Residue replacements in a minibinder against a YkgJ family cysteine cluster protein

The target is a YkgJ family cysteine cluster protein from Chlamydomonadales.

Target sequence: MCFDRTTVVKKLPDHSLEPFRVGQGRGVPALVAGRRFHCTMCGKCCTGEGEIWMSPEEALRIARHLNMSLQRFLDTHTKQYSKYKGWRMLKTAEGSSACIFLGSDNKCSVHSVRPSQCSTYPWWPELTHDSEWEWEKANVCEGFDHPEAGALDEEEAARQLREANKMTQQRLLASEVRMSPKVAEWAEDVLLWDEELGYPDGRLPPPPPAPPPPPPAGGARGGVVVDCAA

Starting binder sequence: MKRLSFEEISEKFRELLKKEFSEEDVREALKEFLKFFRKQARNKSGTYTVEDLERALRRYIFRQPNDYAEIVYAMFDYAEEVFE

Folding the sequences together gives this model.
């Protein structure tokens, strides 16, 4: 923040000066309160067309667990995304949509070192809105508010939500692609702010003091030119 | 409340995005996103609202890395325009 009496002409936008709160303006414990979850081991999250991704640190942890070099693990078990600095996606089993680590017993063979995407579900920042929780419950996973769920360990659920949020921020910060204003606004609505990591690059930096005229890009995207590289 | 099929959504995205991105990149980005969207979509009608599309895009952006992030962000920007 700059409140210098001589150089305050370039103040940051107000929202850049305030920690962004998770949607609804609630703290993390309130976002998990009253919810239940019980994994039924159905295997659905380990199958299908969706992708399981890993940070560099998670990939190293799994490679060590498997007693193989990181390079061998990356070559044999993962695919790379060019715009996510060092982030990898797990392969599926040959001829299948199942995660390479899903065993025939519907158990994950690397359960103790699962990527955070798997280990923190359903405690994700984008599921903290009640409407998203209910939609997920109705359409995606039978574990939500499951009759066999015990009392929620709210501190552990909150820890997992913070972890999922941290990993999401790390992945978005690793991207070479700047978020568009609409995406950034939504991310600001739902992400938990972690001062250690800072905010995603698309957290709406101040506009340039004198933005150049829009280029004649011939774009008809609502008549708006979005400069995601700037 | 307007509803569109996957095919209609894909066609509208191709029209909106071709002005900023190559047709090949748009086709590949749509192919990957629609795989994810089909996995997320549970209704049996075969048609979807803008809320369905926006939910899928939000989930895709946060949970699924992809090489077409710029195009995916544009899809989210255009989601309402797809449905008018």
């Amino acid at each position: 923040m700059c409140f210098d009496r001589t150089t305050v002409v370039k103040k940051l936008p107000d929202h850049s000066l305030e920690p962004f709160r998770v949607g609804q303006g609630r703290g993390v414990p309130a976002l998990v309160a009253g919810r239940r979850f019980h994994c039924t081991m159905c295997g659905k999250c380990c199958t299908g067309e969706g992708e399981i991704w890993m940070s560099p640190e998670e990939a190293l942890r799994i490679a060590r667990h498997l007693n193989m070099s990181l390079q061998r693990f990356l070559d044999t078990h993962t695919k790379q995304y060019s715009k996510y600095k060092g982030w990898r996606m797990l392969k599926t089993a040959e001829g299948s949509s199942a995660c390479i680590f899903l065993g025939s017993d519907n158990k994950c063979s690397v359960h103790s070192v699962r990527p955070s995407q798997c280990s923190t579900y359903p405690w994700w920042p984008e599921l903290t809105h009640d409407s998203e929780w209910e939609w997920e419950k109705a359409n995606v996973c039978e574990g939500f508010d499951h009759p066999e769920a015990g009392a929620l360990d709210e501190e552990e659920a909150a820890r997992q939500l913070r972890e999922a949020n941290k990993m999401t921020q790390q992945r978005l910060l690793a991207s070479e692609v700047r978020m568009s204003p609409k995406v950034a606004e939504w991310a600001e609505d739902v992400l938990l702010w972690d001062e250690e990591l800072g905010y995603p690059d698309g957290r709406l930096p101040p506009p340039p003091p004198a933005p150049p005229p829009p280029p004649p890009a011939g774009g008809a995207r609502g008549g708006v030119v979005v400069d995601c590289a700037a | 409340m307007k509803r569109l099929s996957f095919e209609e959504i894909s066609e509208k995205f191709r029209e909106l995005l071709k002005k900023e991105f190559s047709e090949e990149d748009v086709r590949e980005a749509l192919k990957e996103f629609l795989k994810f969207f089909r996995k997320q979509a549970r209704n049996k009608s075969g048609t979807y609202t803008v809320e369905d599309l926006e939910r899928a895009l939000r989930r895709y952006i946060f949970r699924q890395p992809n090489d077409y992030a710029e195009i995916v962000y544009a899809m989210f920007d255009y989601a309402e325009e797809v449905f008018e």

All structures and effects described here are computed predictions, not measurements, and real binding may differ.

Mutant 1. Consider R58L with Y78V, a pair predicted to worsen binding relative to the starting binder, which serves as the template. In helix 3, R58 forms a salt bridge with target E132 and rests against target W186. Leucine keeps only the tryptophan contact, and the binder shifts. A hydrophobic residue may suit this partly charged site poorly, although Y78V, which has no stable target contact in helix 4, could also contribute. Neither replacement is kept.

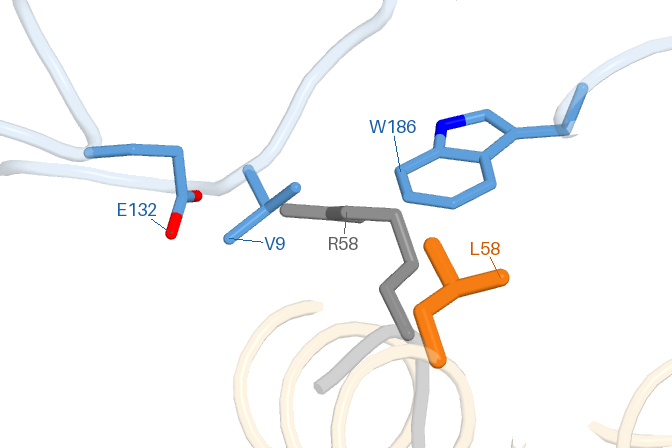
R58L is shown with the old side chain in gray, the new one in orange, and target V9, E132 and W186 in blue. These views use one predicted model apiece and draw its polar contacts as dashes; a bond that most other predictions lack is treated as absent in the text.

Mutant 2. For K39R with K44P, the predicted consequence is that binding improves. Position 39 in helix 2 lies against target G48 as either lysine or arginine, and loop position 44 makes no lasting target contact in either form. The contacts do not explain the gain, though proline may stiffen the loop. This mutant becomes the template.

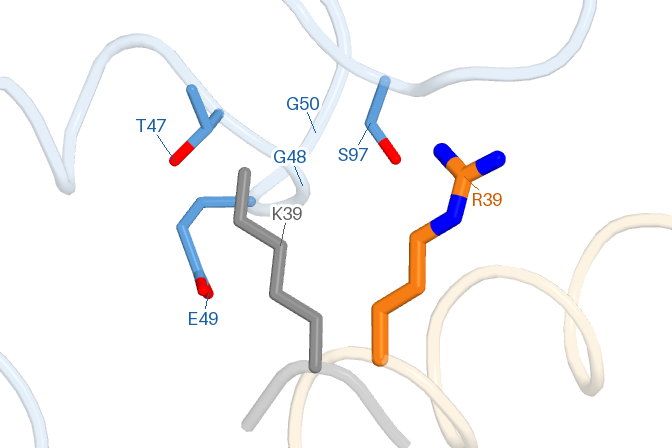
K39R is shown with target T47, G48, E49 and G50.

Mutant 3. The binder is altered by N66D and M75L, and its predicted grip loosens. Loop residue N66 has a backbone hydrogen bond to target Y84, whereas aspartate only grazes target Y81 and Y84. Position 75 in helix 4 stays out of contact. Loss of the bond may matter, but nearby contacts also rearrange, leaving the cause uncertain. The template is unchanged.

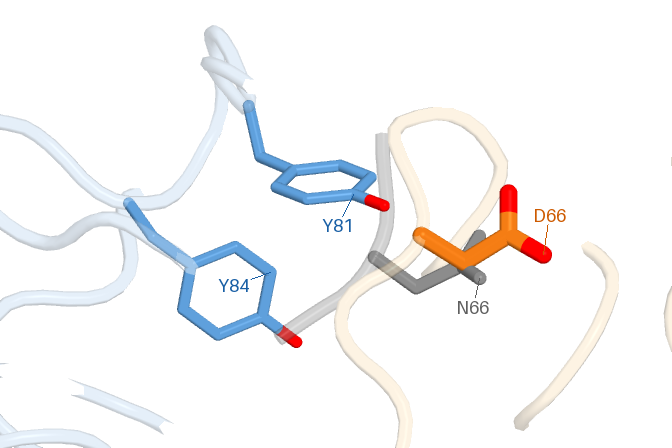
N66D is shown with target Y81 and Y84.

Mutant 4. When Q40F and F62L are put into the binder, predicted affinity rises. Position 40 in helix 2 trades a hydrogen bond to the backbone of target E49 for packing against target W135. In helix 3, the smaller L62 touches less of the target but retains its E126, T168 and W186, and makes a backbone hydrogen bond to its R171. Salt bridges also form from binder E20 to target R5 and from binder R59 to target E126. Aromatic packing at 40 and an easier fit at 62 are both plausible causes. Both replacements enter the template.

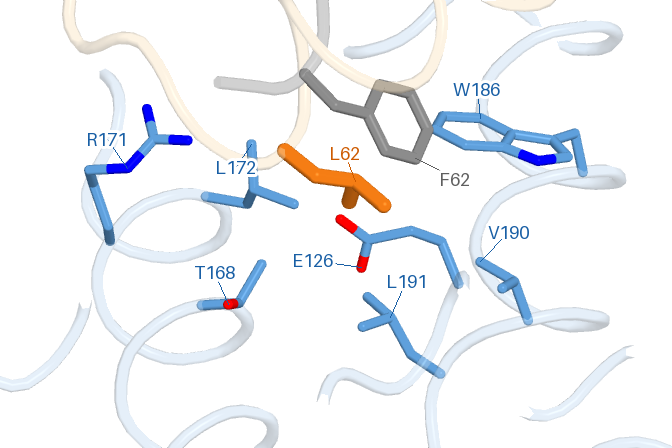
F62L is shown with target E126, T168, R171 and W186.

Mutant 5. The modeled complex suggests that R55F with R58Y greatly loosens binding compared with the template. Both helix 3 arginines form salt bridges with target E132, and R55 also lies against target W135. F55 merely packs against that glutamate, Y58 meets target E126, W186 and V190, and the binder moves. Exchanging both charges for aromatic rings probably suits this acidic surface poorly. The pair is discarded.

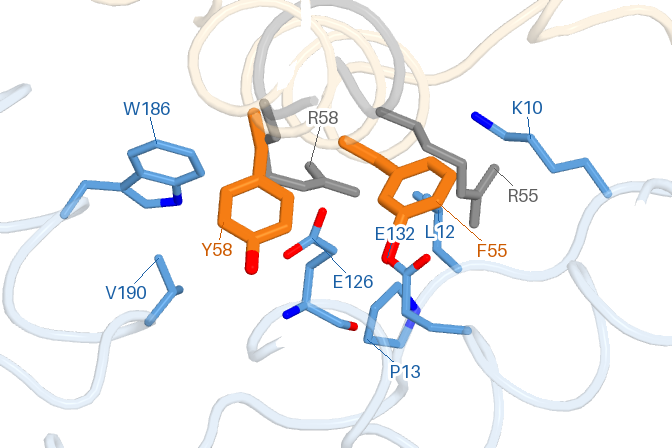
R55F and R58Y are shown with target E126, E132, W186 and V190.

Mutant 6. Consider N43S with Q64P, which together are expected to worsen binding. Loop position 43 has no stable contact before or after. Q64, in the loop following helix 3, hydrogen-bonds to target W53. Proline instead nestles among target W53, Y81, W87 and R171, with a backbone hydrogen bond to that tyrosine. Meanwhile binder P65 loses target W53, and binder R59 loses its salt bridge to target E126, so the new packing may come at the expense of better interactions. The template stands.

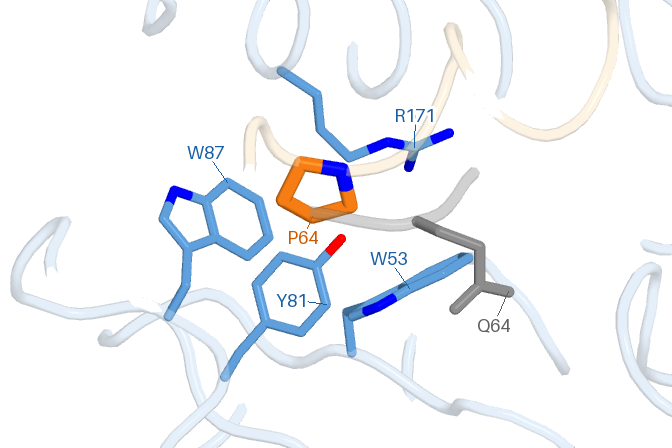
Q64P is shown with target W53, Y81, W87 and R171, with the old binder laid onto the new pose.

Mutant 7. For D25L, R39A and R55E together, the predicted consequence is much weaker binding. In the template's helix 2, D25 has no steady partner and R39 only brushes target E49 to E51, while R55 in helix 3 engages target E132 and W135. The mutant cannot be placed reliably, so its contacts are unknown. Repulsion between binder E55 and target E132 is a likely contributor, though it is not isolated here. None of the three is kept.

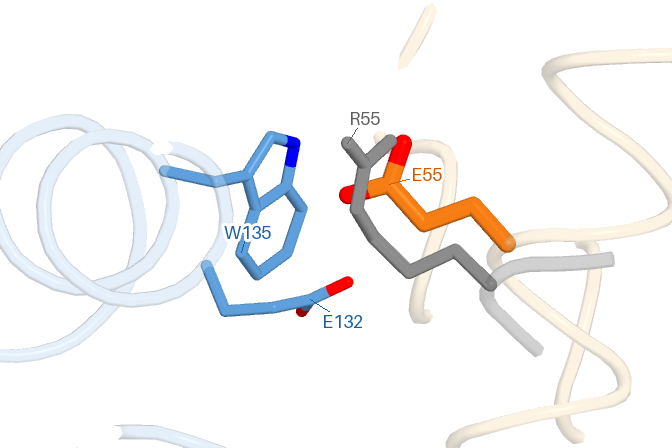
R55E is shown with target E132 and W135.

Mutant 8. The binder is altered by R59V and P65E, and its modeled grip loosens. R59 in helix 3 bridges target E126 and E136 and lies on target W124, whereas the short, neutral valine touches target H129 and E132. Loop residue P65 sits among target W53, Y84, W87 and R171, but glutamate meets only target E51 in the shifted complex. Lost charge pairing and lost aromatic contacts may both contribute. The template is retained.

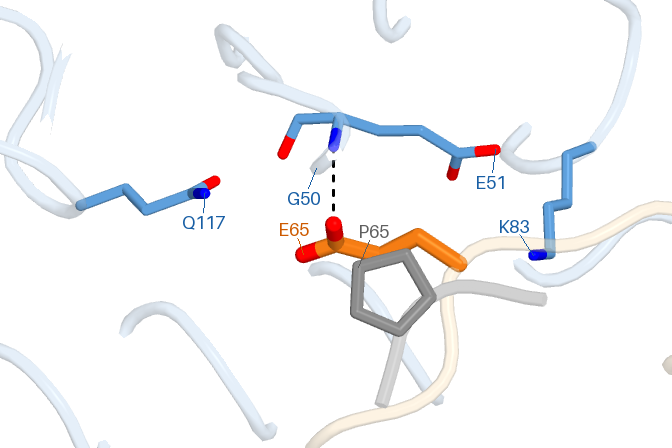
P65E is shown with target G50, E51, K83 and Q117, with the old binder laid onto the new pose.

Mutant 9. When R59Y and F76D are introduced, predicted affinity falls sharply, and no dependable bound arrangement emerges. Tyrosine cannot reproduce the salt bridges from R59 to target E126 and E136. In helix 4, F76 packs against target K182, V183 and W186, a largely nonpolar contact for which aspartate is a poor substitute. Either change could account for the decline, and both are dropped.

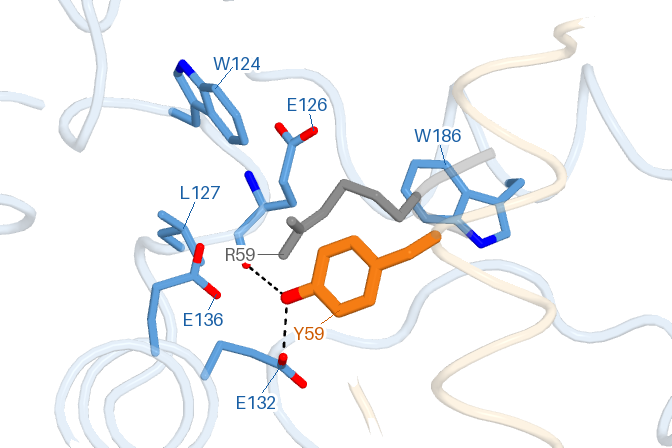
R59Y is shown with target W124, E126, E132 and E136.

Mutant 10. The modeled complex suggests that R42Q, R55K and N66Q together loosen binding. Loop position 42 loses a faint contact with target N139, K55 preserves the interactions with target E132 and W135, and Q66 gains a backbone hydrogen bond to target Y81. These local changes offer no clear explanation. Elsewhere, binder E20 parts from target R5 and binder L62 from target T168, which may matter more. The template is unchanged.

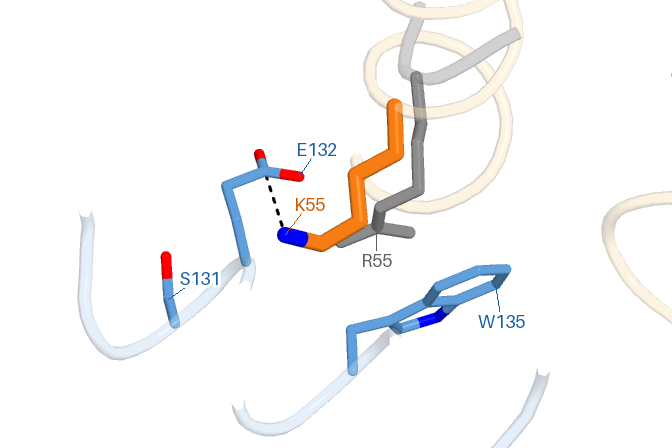
R55K is shown with target S131, E132 and W135.

Mutant 11. Consider F21I with R63I, a pair predicted to worsen binding greatly. Loop residue F21 has no lasting target contact, but R63 in helix 3 lies on target W124, pairs with target E126 and hydrogen-bonds to target T168. The mutant's position on the target is unresolved. Isoleucine can supply neither polar interaction, making R63I the likelier cause, although F21I could disturb the binder's fold. Neither is carried forward.

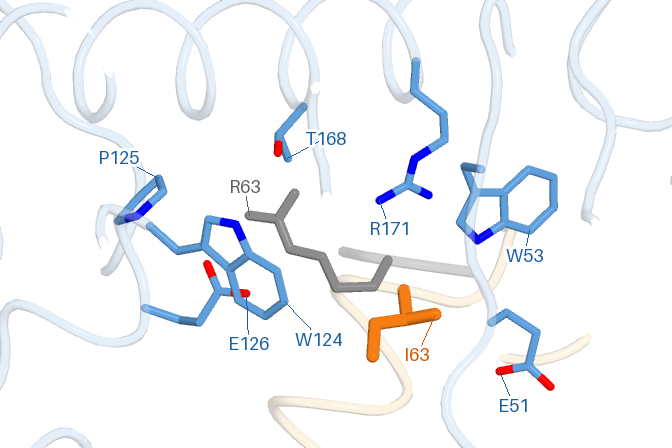
R63I is shown with target W53, W124, E126 and T168.

Mutant 12. For R58Y with Q64H, the computed consequence is that binding worsens. Y58 keeps target W186 and touches target E126 but forfeits the salt bridge to target E132. H64 rests against target G50, where Q64 had bonded to target W53. The binder shifts, as in the earlier mutants with leucine or tyrosine at 58, hinting that hydrophobic bulk there disturbs its seating. The share due to Q64H is unknown, and the template stands.

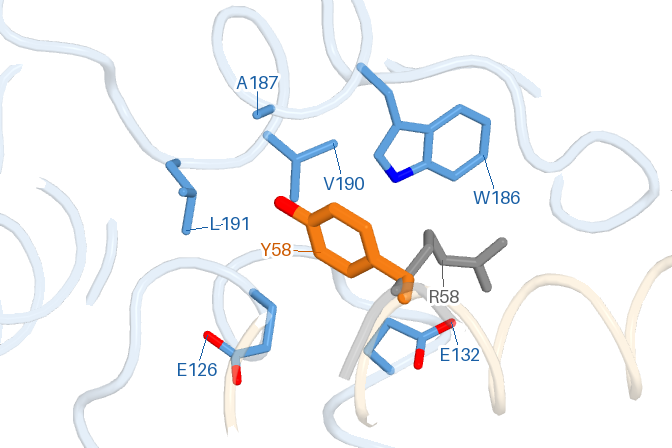
R58Y is shown with target E126, E132 and W186.

Mutant 13. The binder is altered by F21Y, K35Q and Y73F, and its predicted grip weakens. Position 21 remains out of contact, and position 35 in helix 2 loses a marginal contact with target E51. In helix 4, F73 covers target V177, R178, M179 and V183 just as tyrosine does. Binder E20 and D77 both lose salt bridges to target R5, so the cost may be indirect. All three replacements are discarded.

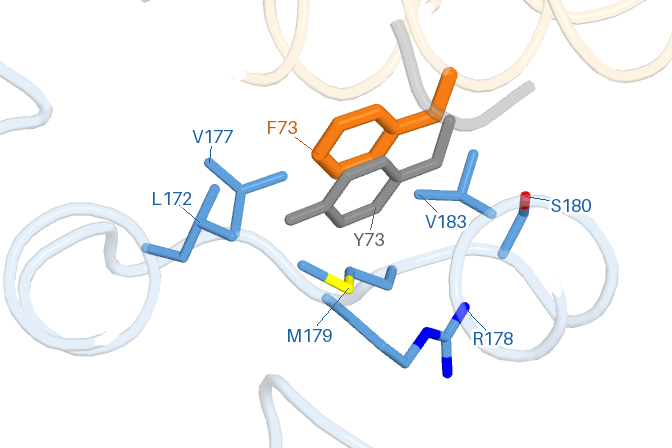
Y73F is shown with target V177, R178, M179 and V183.

Mutant 14. When D25E and R39A are put into helix 2, predicted affinity holds. Position 25 still has no stable partner, and A39 packs against target E49, where arginine only skimmed target E49 to E51. The long basic side chain thus appears dispensable, which points to R55E or D25L as the liability in mutant 7. With no gain, the template is retained.

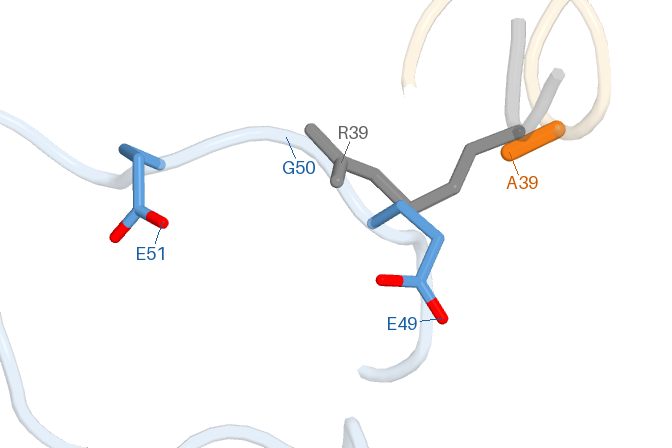
R39A is shown with target E49, G50 and E51.

Mutant 15. The modeled complex suggests that S10A, E54M and N66T together tighten binding. Positions 10 in helix 1 and 54 in helix 3 make no steady target contact in either form. N66 lightly touches target Y84, and T66 just reaches target Y81 as well. Elsewhere, binder K35 gains a salt bridge to target E49, and binder P65 exchanges target R171 for target Y81. The benefit may arise from subtle changes in the binder's shape, with no single replacement clearly responsible. This mutant becomes the template.

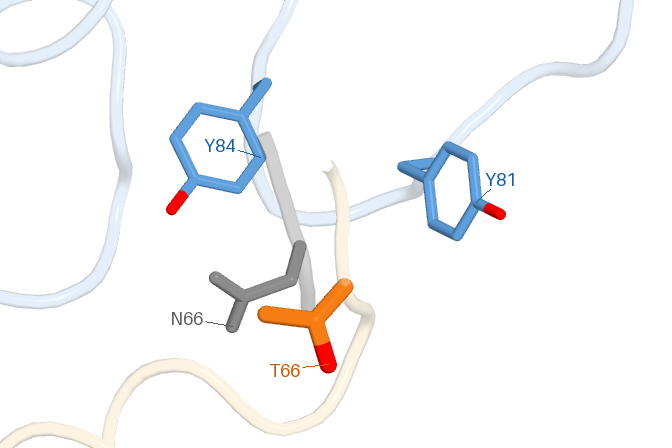
N66T is shown with target Y81 and Y84.

Mutant 16. Consider R58E with I61V, which together are predicted to leave binding about the same. E58 gives up the salt bridge to target E132 but keeps its packing against target W186 and adds a hydrogen bond to it. V61, also in helix 3, stays on that tryptophan and gains a backbone hydrogen bond to target R171. Positive charge at 58 therefore seems unnecessary here, perhaps because the new bonds compensate. The pair is not adopted.

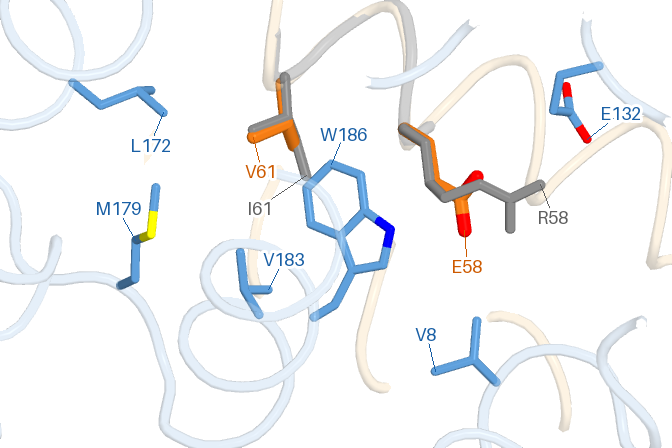
R58E and I61V are shown with target E132, L172, V183 and W186.

The best design overall is mutant 15, which carries S10A, K39R, Q40F, K44P, E54M, F62L and N66T and is predicted to bind far better than the starting binder.

Final binder sequence: MKRLSFEEIAEKFRELLKKEFSEEDVREALKEFLKFFRRFARNPSGTYTVEDLMRALRRYILRQPTDYAEIVYAMFDYAEEVFE

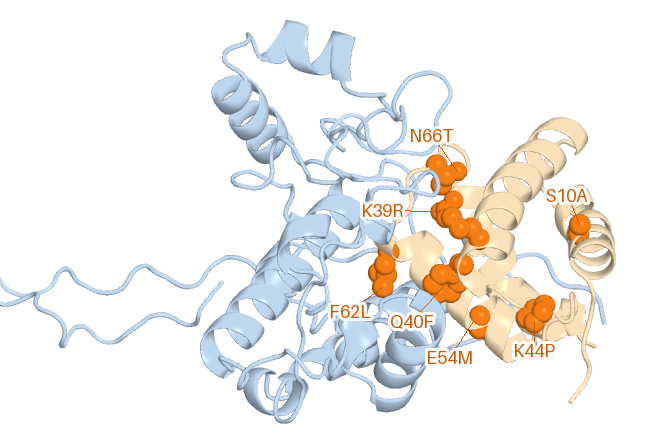
The final complex is shown with the target in pale blue, the binder in pale orange, and side chains that differ from the start as orange spheres.

The predictions favor a helix 3 that presents arginines at 55, 59 and 63 to the target's acidic E126, E132 and E136 and the neighboring W124 and W135. Around these they favor nonpolar packing: binder F40 on target W135, aliphatic residues at 61 and 62 and an aromatic at 76 on target W186, and binder Y73 along target V177 to M179. In the binder's loop, they favor glutamine at 64 and proline at 65, the latter against target W53 and Y81. An acidic binder E20 paired with target R5 accompanies the best designs.

Because replacements always come in groups, these preferences are inferences. Binder position 39 tolerates alanine, and 58 accepts arginine or glutamate. The predictions argue against hydrophobic bulk at 58, proline or histidine at 64, and acidic residues at 65 or 76, and most strongly against giving up the positive charges at 55, 59 and 63.